The starting design was a nanobody set against a mostly helical face of the phosphocarrier protein HPr from Lacrimispora.

Target: MKTFDYTVKGQSGIHARPAVKLAMESQKYKSKIMIFLDGKIADASDVMAIMEMNIKFGDIIKVEMTGADEELAYKNLRNFLLNNLPN

Starting nanobody: QVQLQESGGGLVQAGGSLRLSCAASGTTFSAYFMGWYRQAPGKERELVAGILSDGDAYYADSVKSRFTISRDNAKNTVYLQMNSLKPEDTAVYYCAAILVDGYVRSYWGQGTQVTVSS

In silico complex, binder last:
């Protein structure tokens, strides 16, 4: 199991376009990828679940990856969130 | 009450095409997000394609270039054009929509079967 925290930088949080991009990226990996915020849990490959979390600017989300490719998912998804998630 | 109704599924030979439709009823608003998920037997449901209210479309890598999502906001309808179909595309396809009206509300269709024979 690999984990990291991410502080949300987009002024609109993780809604619609960012949520779709995150879900599409998350689907590339065999690992189960889960997002945690304030006791809420969402599958990171599910745009509907991500939207329902109502993630806002400045929120700190925990990302948890478990599976055969968890090391690859950790590296790539962390870089994706830092560099590729549009506002 | 809002309802999503899928149509257009069926049996098709590999290499063939199908066009799925999903009409939203019980509302006059445009969905913030509309998309297609699929679930093959013994597998988890996966997002196949999504489209935002401004027309921006997104695709899973496995269907990129073969599938095209579009929407007709006047009819509250989303379409999935599926070309060059493969046996691994066999699944139940679900329409999904997200509406934001002070609250995030998600809606799901009942699914339509797509079967691709080799």
């Amino acid at each position: 199991m690999k984990t990291f925290d991410y502080t949300v930088k987009g002024q609109s949080g993780i809604h619609a376009r960012p949520a779709v991009k995150l879900a599409m990226e998350s689907q590339k990996y065999k690992s189960k990828i889960m997002i945690f915020l304030d006791g809420k849990i969402a599958d990171a490959s599910d745009v509907m679940a991500i939207m329902e979390m109502n993630i806002k600017f400045g929120d700190i989300i925990k990302v948890e990856m478990t599976g055969a490719d968890e090391e690859l998912a950790y590296k790539n998804l962390r870089n994706f969130l830092l560099n590729n998630l549009p506002n | 009450q809002v309802q999503l109704q899928e149509s257009g599924g069926g049996l098709v030979q590999a290499g063939g095409s199908l066009r799925l439709s999903c009409a939203a009823s019980g509302t006059t608003f445009s969905a913030y997000f509309m998309g297609w998920y699929r679930q093959a037997p013994g597998k988890e449901r996966e997002l196949v394609a999504g489209i935002l209210s401004d027309g921006d479309a997104y695709y899973a890598d496995s269907v990129k270039s073969r599938f095209t999502i579009s929407r007709d906001n006047a009819k509250n309808t989303v379409y999935l054009q599926m070309n060059s179909l493969k046996p691994e595309d066999t699944a139940v396809y679900y329409c999904a929509a997200i509406l934001v009206d002070g609250y995030v509300r998600s809606y799901w269709g009942q699914g339509t079967q797509v079967t691709v024979s080799s």

Numbering runs sequentially along each chain, not by an antibody scheme. The nanobody's CDR2 covered HPr's A16, R17, V20, K21 and M24, with D54 and D56 both forming salt bridges to R17. CDR3 and the framework residues Y37 and W108 gathered around HPr's M48, while F33 in CDR1 spanned the two patches, touching the target's V20, V47 and M48. All structures here were computed, as was every verdict on whether binding rose, fell or held, and nothing was measured. Each step mutated the nanobody's best sequence so far, called the parent sequence.

Step 1 was D101N/R105K, at two CDR3 residues with no steady contact with HPr. The variant was expected to bind about as well as the starting design, which remained the parent sequence. Neither new side chain engaged the target either, which probably explains why removing one charge and exchanging another mattered so little.

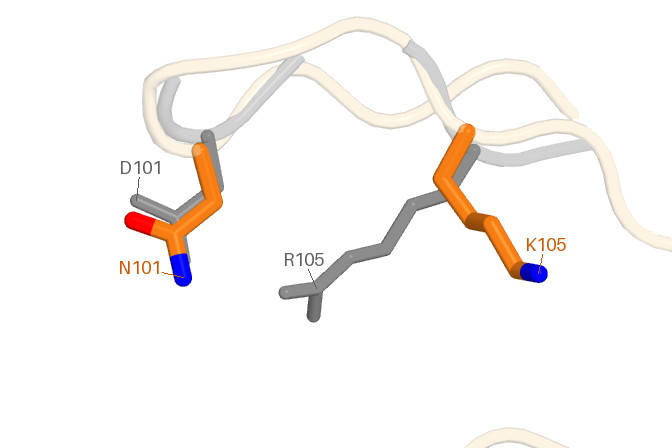
D101N/R105K, with no target residue near enough to draw; close-ups show old side chains in gray, new ones in orange and target residues in blue. Here and below, any dashes link polar atoms that lie close in one sampled model; the discussion ignores those that don't recur across predictions.

Step 2 tried L52F/S106Q. L52 in CDR2 had rested against HPr's A16 and R17, and S106 in CDR3 had touched M48 and hydrogen bonded to E52. The result was expected to be a stronger binder and became the parent sequence. F52 kept the leucine's partners and also reached V20, while Q106 kept M48 but not the hydrogen bond. Elsewhere, I98 gained the target's V47 and V104 gained M48, whereas F33 lost both and Y37 lost its hydrogen bond to D46. The larger ring plausibly covered more nonpolar surface, though the gain belonged to the pair.

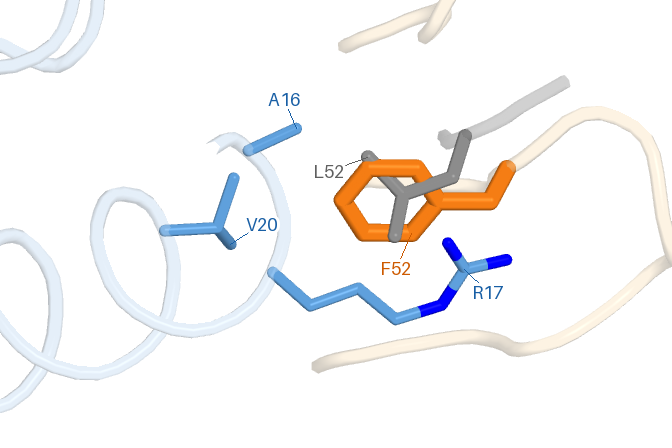
L52F beside HPr's A16, R17 and V20.

Step 3 combined D56L/Y59H in CDR2, where D56 had formed a salt bridge with HPr's R17 and Y59 had only grazed M24. A much weaker binder was expected. L56 still lay against R17, and H59 grazed M24 as before. The lost charge pair was the likelier cause, since leucine can cover an arginine's stem but offers nothing to its charged tip.

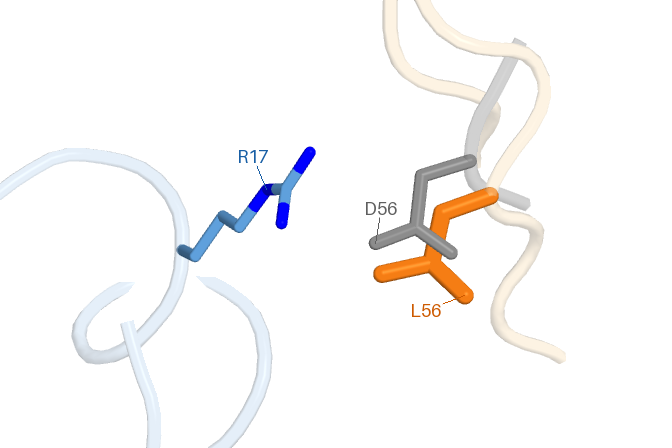
D56L next to HPr's R17.

In step 4, F52M/D56N replaced the ring over HPr's A16, R17 and V20 along with that same aspartate. This variant was expected to be a weaker binder. M52 retained the ring's partners, but N56 hardly reached R17. The nanobody also shifted, losing a salt bridge from its framework D61 to HPr's K28 and rearranging its contacts around V47 and M48. Asparagine is nearly aspartate's shape without the charge, which again hinted that charge mattered, although the methionine may have contributed.

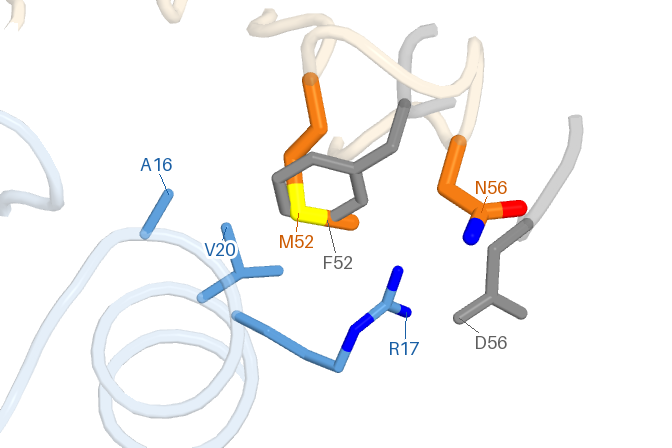
F52M/D56N with HPr's A16, R17 and V20.

Step 5 was Y58F/I98F. Y58 in CDR2 had lain across HPr's V20, K21 and M24, and I98 in CDR3 had touched V47 and M51. The pair was expected to give a far weaker binder. Yet both phenylalanines kept the old partners, with F58 adding R17 and F98 adding M48, so the contacts did not explain the drop. A missing hydroxyl near basic residues and an awkwardly large ring at 98 were both possible causes.

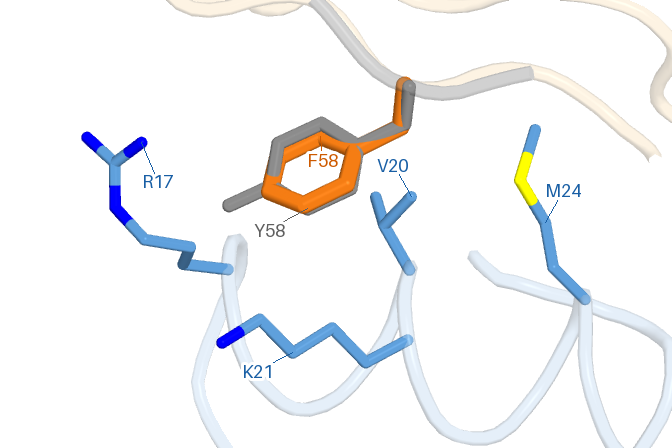
Y58F among HPr's R17, V20, K21 and M24.

Step 6 changed the same two residues, on the same patches, with Y58E/I98L. Binding was expected to be essentially unchanged, and the parent sequence stayed. E58 kept the tyrosine's contacts and added a salt bridge with HPr's K21, while L98 touched V47, M48 and M51. The new charge pair may have made up for the missing ring, and leucine preserved isoleucine's size and nonpolar character.

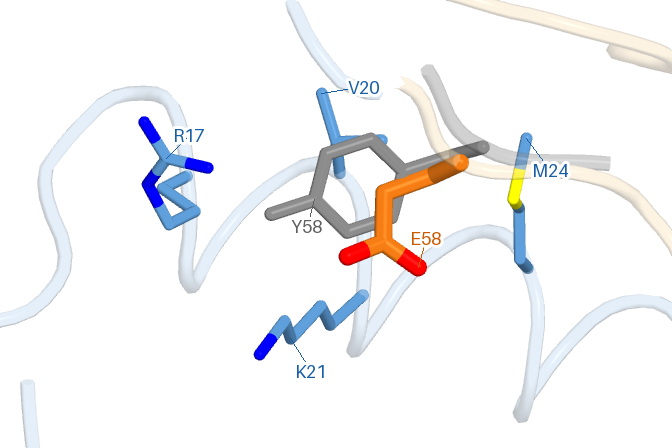
Y58E with HPr's R17, V20, K21 and M24.

Y58F/Q106L came in step 7, altering the tyrosine over HPr's V20, K21 and M24 and the glutamine against M48. The expectation was a weaker binder. F58 lost K21, L106 spread onto M51 and E52, and the pose moved. The nanobody's Y37 regained its hydrogen bond to HPr's D46, but F33 left V20, I98 left V47 and the D61 bridge to K28 broke. Extra contact on one side may have come at the expense of the overall seating.

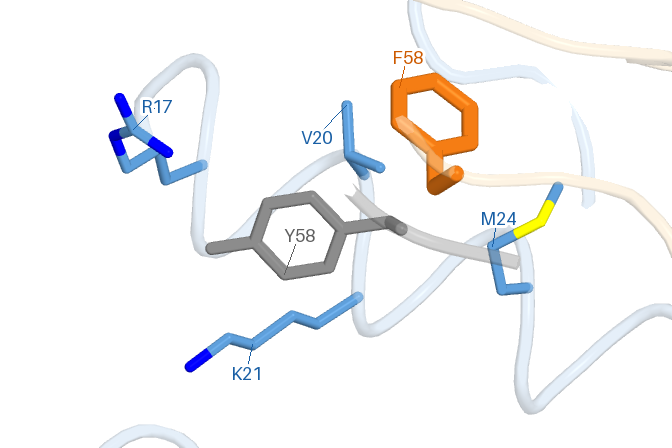
Y58F shown against HPr's R17, V20, K21 and M24.

Step 8, D56E/I98R, lengthened the acid paired with HPr's R17 and put a charge in place of the isoleucine on V47 and M51. This was expected to be a much weaker binder. No reliable placement emerged, so there were no new contacts to read. Arginine would probably suit that nonpolar patch poorly, though glutamate's extra reach could also have upset the salt bridge.

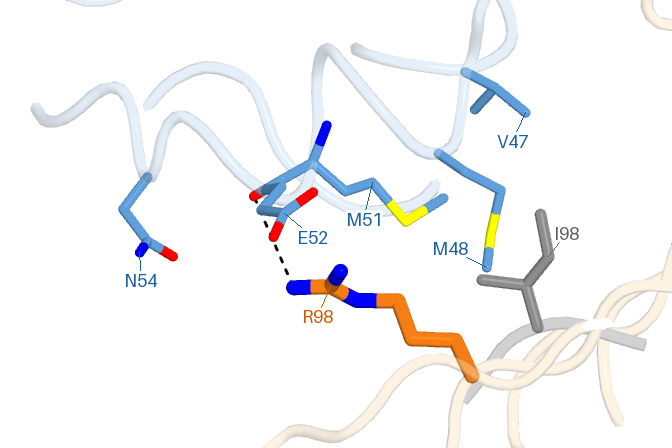
I98R near HPr's V47, M48, M51, E52 and N54.

Step 9 paired D54Q/I98V. The nanobody's D54 had been the other salt bridge partner of HPr's R17, and I98 had covered V47 and M51. The variant was expected to be a weaker binder than the parent sequence. Q54 made only a hydrogen bond to R17, and the shorter V98 lost V47 and just brushed M48 and M51. Both mutations thinned an existing interaction, so either could have been responsible.

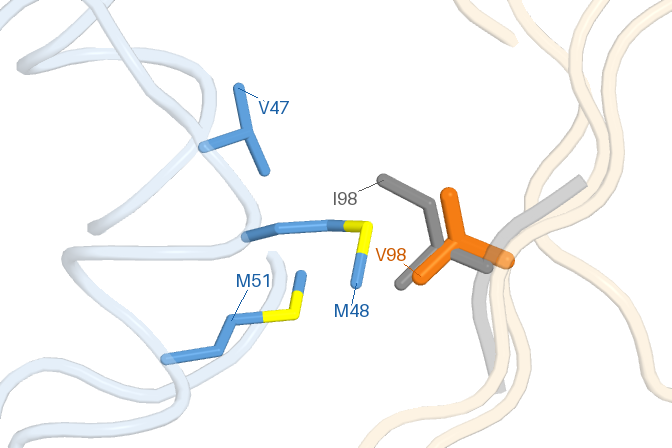
I98V with HPr's V47, M48 and M51.

Step 10 introduced F33V/F52K, where F33 had touched HPr's V20 and F52 had covered A16, R17 and V20. A far weaker binder was expected, and the model could not settle on a bound arrangement. The pair removed both rings from V20 and would have put a positive charge near R17, either of which could plausibly do harm.

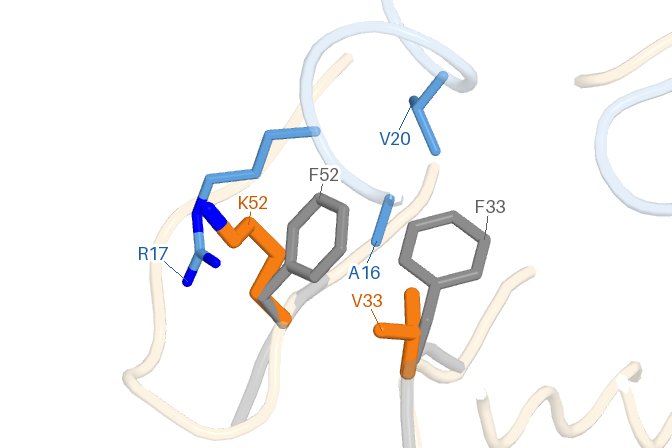
F33V/F52K laid onto the parent sequence's pose, with HPr's A16, R17 and V20.

Step 11 was L99I/Q106S in CDR3. L99 had made no lasting target contact, while Q106 had leaned on HPr's M48. This combination was expected to be a weaker binder. I99 stayed off the target and S106 still touched M48, but the neighbors rearranged: V104 lost M48 and E52, I98 traded V47 for M48, and F33 regained M48. That suggested glutamine had helped position the loop, though an indirect effect of L99I could not be excluded.

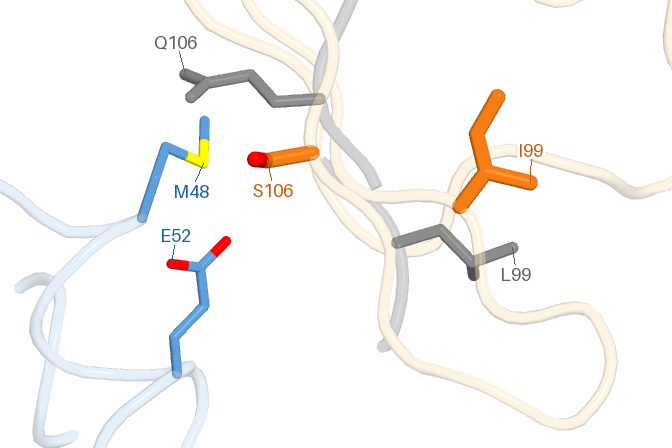
L99I/Q106S with HPr's M48 and E52.

In step 12, F33E/Y59W changed the ring on HPr's V20 and the tyrosine that skimmed M24. The variant was expected to be a much weaker binder and had no dependable docked position. A carboxylate would be costly to bury against valine, which made F33E the more obvious suspect, but the bulky tryptophan was not tested alone.

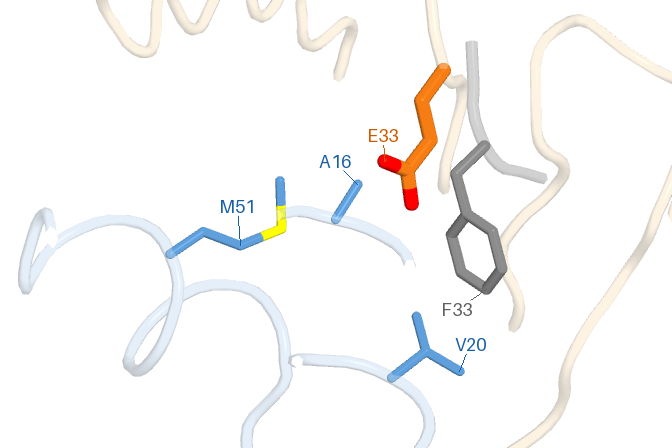
F33E near HPr's A16, V20 and M51.

Step 13 tried D56I/Y58R, replacing an acid paired with HPr's R17 and the ring across V20, K21 and M24. Here the expected result was a far weaker binder. I56 made only glancing contact with R17, and R58 kept V20 and M24 but lost K21. Removing a negative charge and adding a positive one probably left CDR2 poorly matched to this basic stretch of helix.

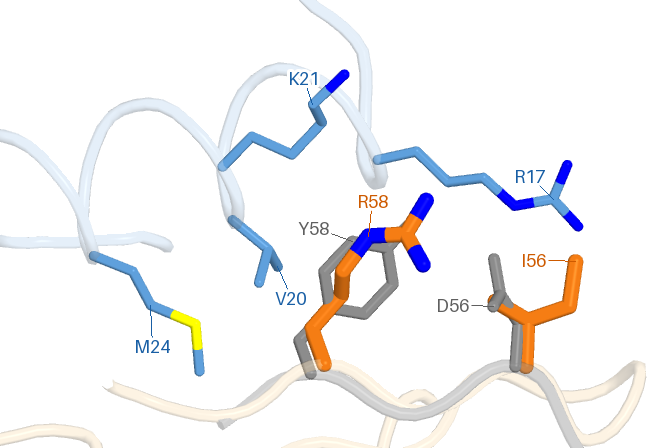
D56I/Y58R with HPr's R17, V20, K21 and M24.

Step 14, F33Y/Y58Q, added a hydroxyl to the ring on HPr's V20 and swapped the tyrosine over V20, K21 and M24 for an amide. It was expected to yield a much weaker binder, and its placement was too uncertain to interpret. Glutamine offered neither tyrosine's broad face nor glutamate's charge, and the hydroxyl at 33 may have lacked room or a partner.

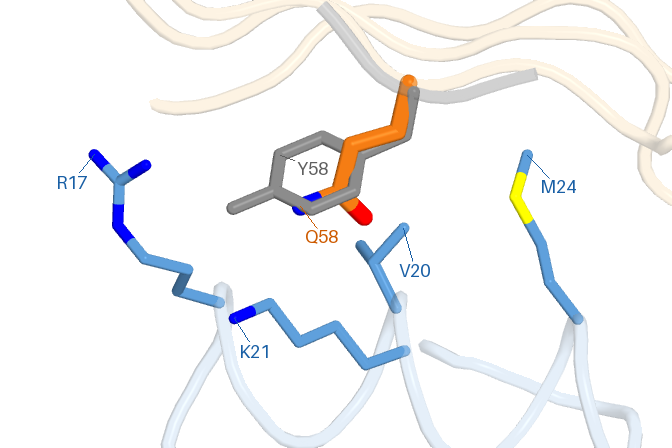
Y58Q beside HPr's R17, V20, K21 and M24.

Step 15 used F33Y/F52Y on the two phenylalanines that shared HPr's V20, with F52 also covering A16 and R17. Binding was expected to be far weaker, and no convincing complex formed in the model. Only hydroxyls had been added, suggesting that at least one of these sites was too tight or too nonpolar to accept one.

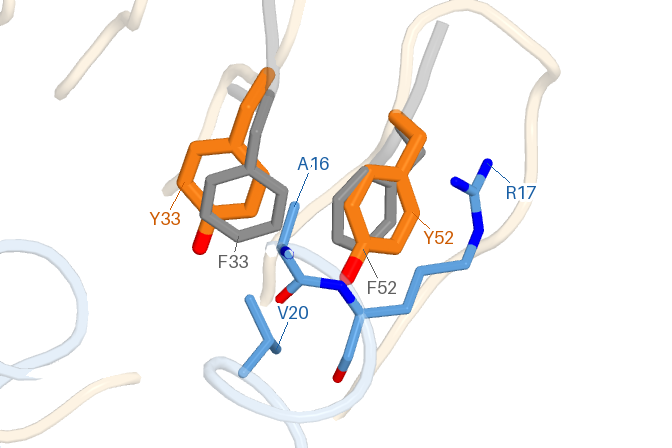
F33Y/F52Y overlaid on the parent sequence's pose, with HPr's A16, R17 and V20.

Step 16 was Y59G/V104F. Y59 had lightly touched HPr's M24, and V104 in CDR3 had contacted M48, M51 and E52. The variant was expected to be a weaker binder. G59 remained marginally in touch with M24, F104 kept only M51, and I98 moved from V47 to M48. The ring may have been too large to sit where valine had, or glycine may have loosened CDR2.

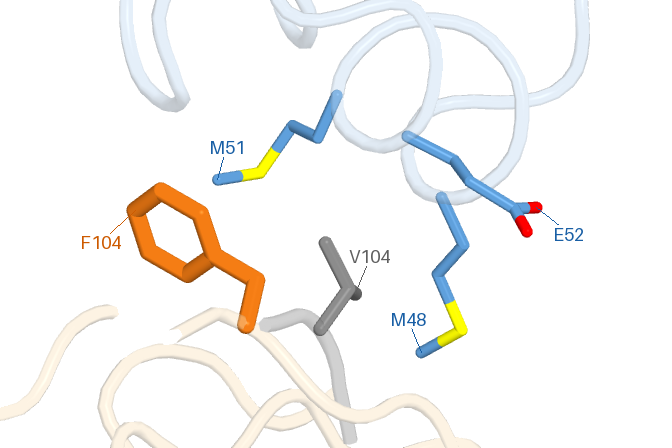
V104F with HPr's M48, M51 and E52.

Step 17 brought F33D/F52L, again at the rings on HPr's V20, with position 52 returning to its original residue over A16 and R17. A much weaker binder was expected, with no trustworthy pose. Leucine had been compatible with docking in the starting design, so the short, charged aspartate facing nonpolar surface was the likelier cause of so large a drop.

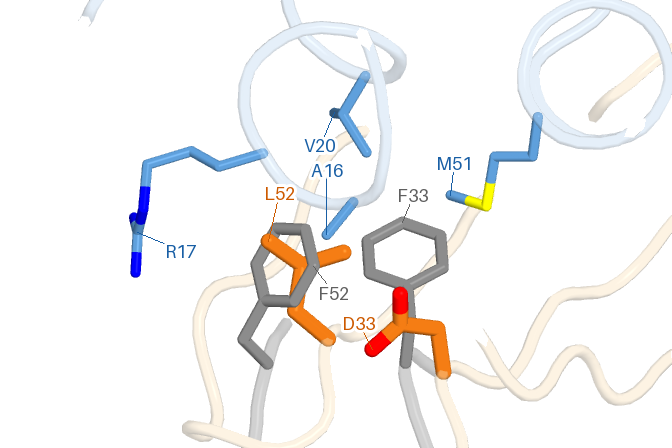
F33D/F52L near HPr's A16, R17, V20 and M51.

Step 18 made Y103G/V104G in CDR3. Y103 had no consistent target contact, whereas V104 had rested on HPr's M48, M51 and E52. This variant was expected to be a stronger binder and became the parent sequence. G103 only brushed E52, and G104 only brushed M48 and E52, so added contact at these positions did not explain the gain. The glycines may have relieved crowding or let the loop adopt a more comfortable shape, and their separate effects were unknown.

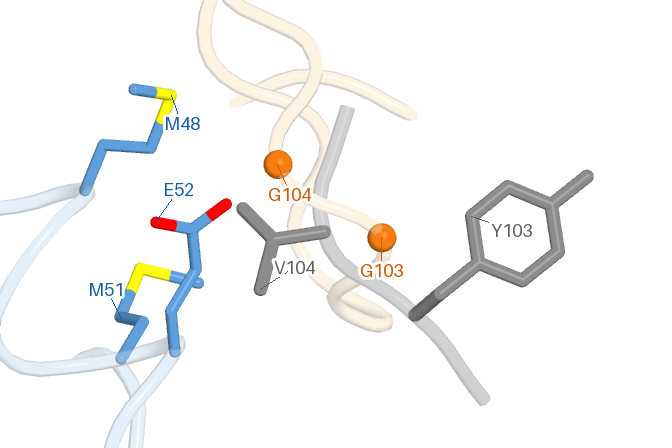
Y103G/V104G with HPr's M48, M51 and E52.

The best design overall carried L52F/Y103G/V104G/S106Q. It was expected to be a much stronger binder than the starting design, with moderate confidence in the modelled interface.

Final nanobody: QVQLQESGGGLVQAGGSLRLSCAASGTTFSAYFMGWYRQAPGKERELVAGIFSDGDAYYADSVKSRFTISRDNAKNTVYLQMNSLKPEDTAVYYCAAILVDGGGRQYWGQGTQVTVSS

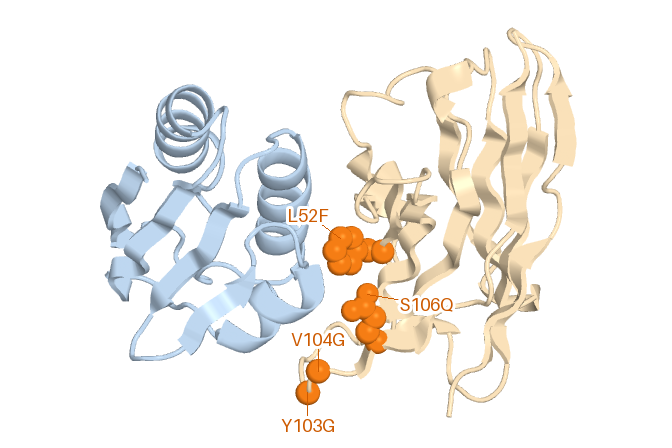
The final complex, with HPr in pale blue, the nanobody in pale orange and the side chains that differ from the start as orange spheres.

Since mutations always came in pairs, the lessons for single positions remained inferences. The predictions favored a nanobody that met HPr's R17 with aspartates at both 54 and 56 and covered the nonpolar surface around V20 with phenylalanines at 33 and 52. Position 58 suited tyrosine lying across the target's R17, V20, K21 and M24, with glutamate a possible alternative that paired with K21. The framework also took part, with L47 against HPr's M24 and hydrogen bonded through the backbone to Q27, and D61 bridged to K28.

On the target's V47 and M48 side, the predictions favored a medium aliphatic residue at 98 (isoleucine, or perhaps leucine), glutamine at 106 and glycines together at 103 and 104. The things to avoid were replacing F33, even with tyrosine, removing either acid facing R17, adding positive charge at 52, 58 or 98, and putting large rings at 98 or 104.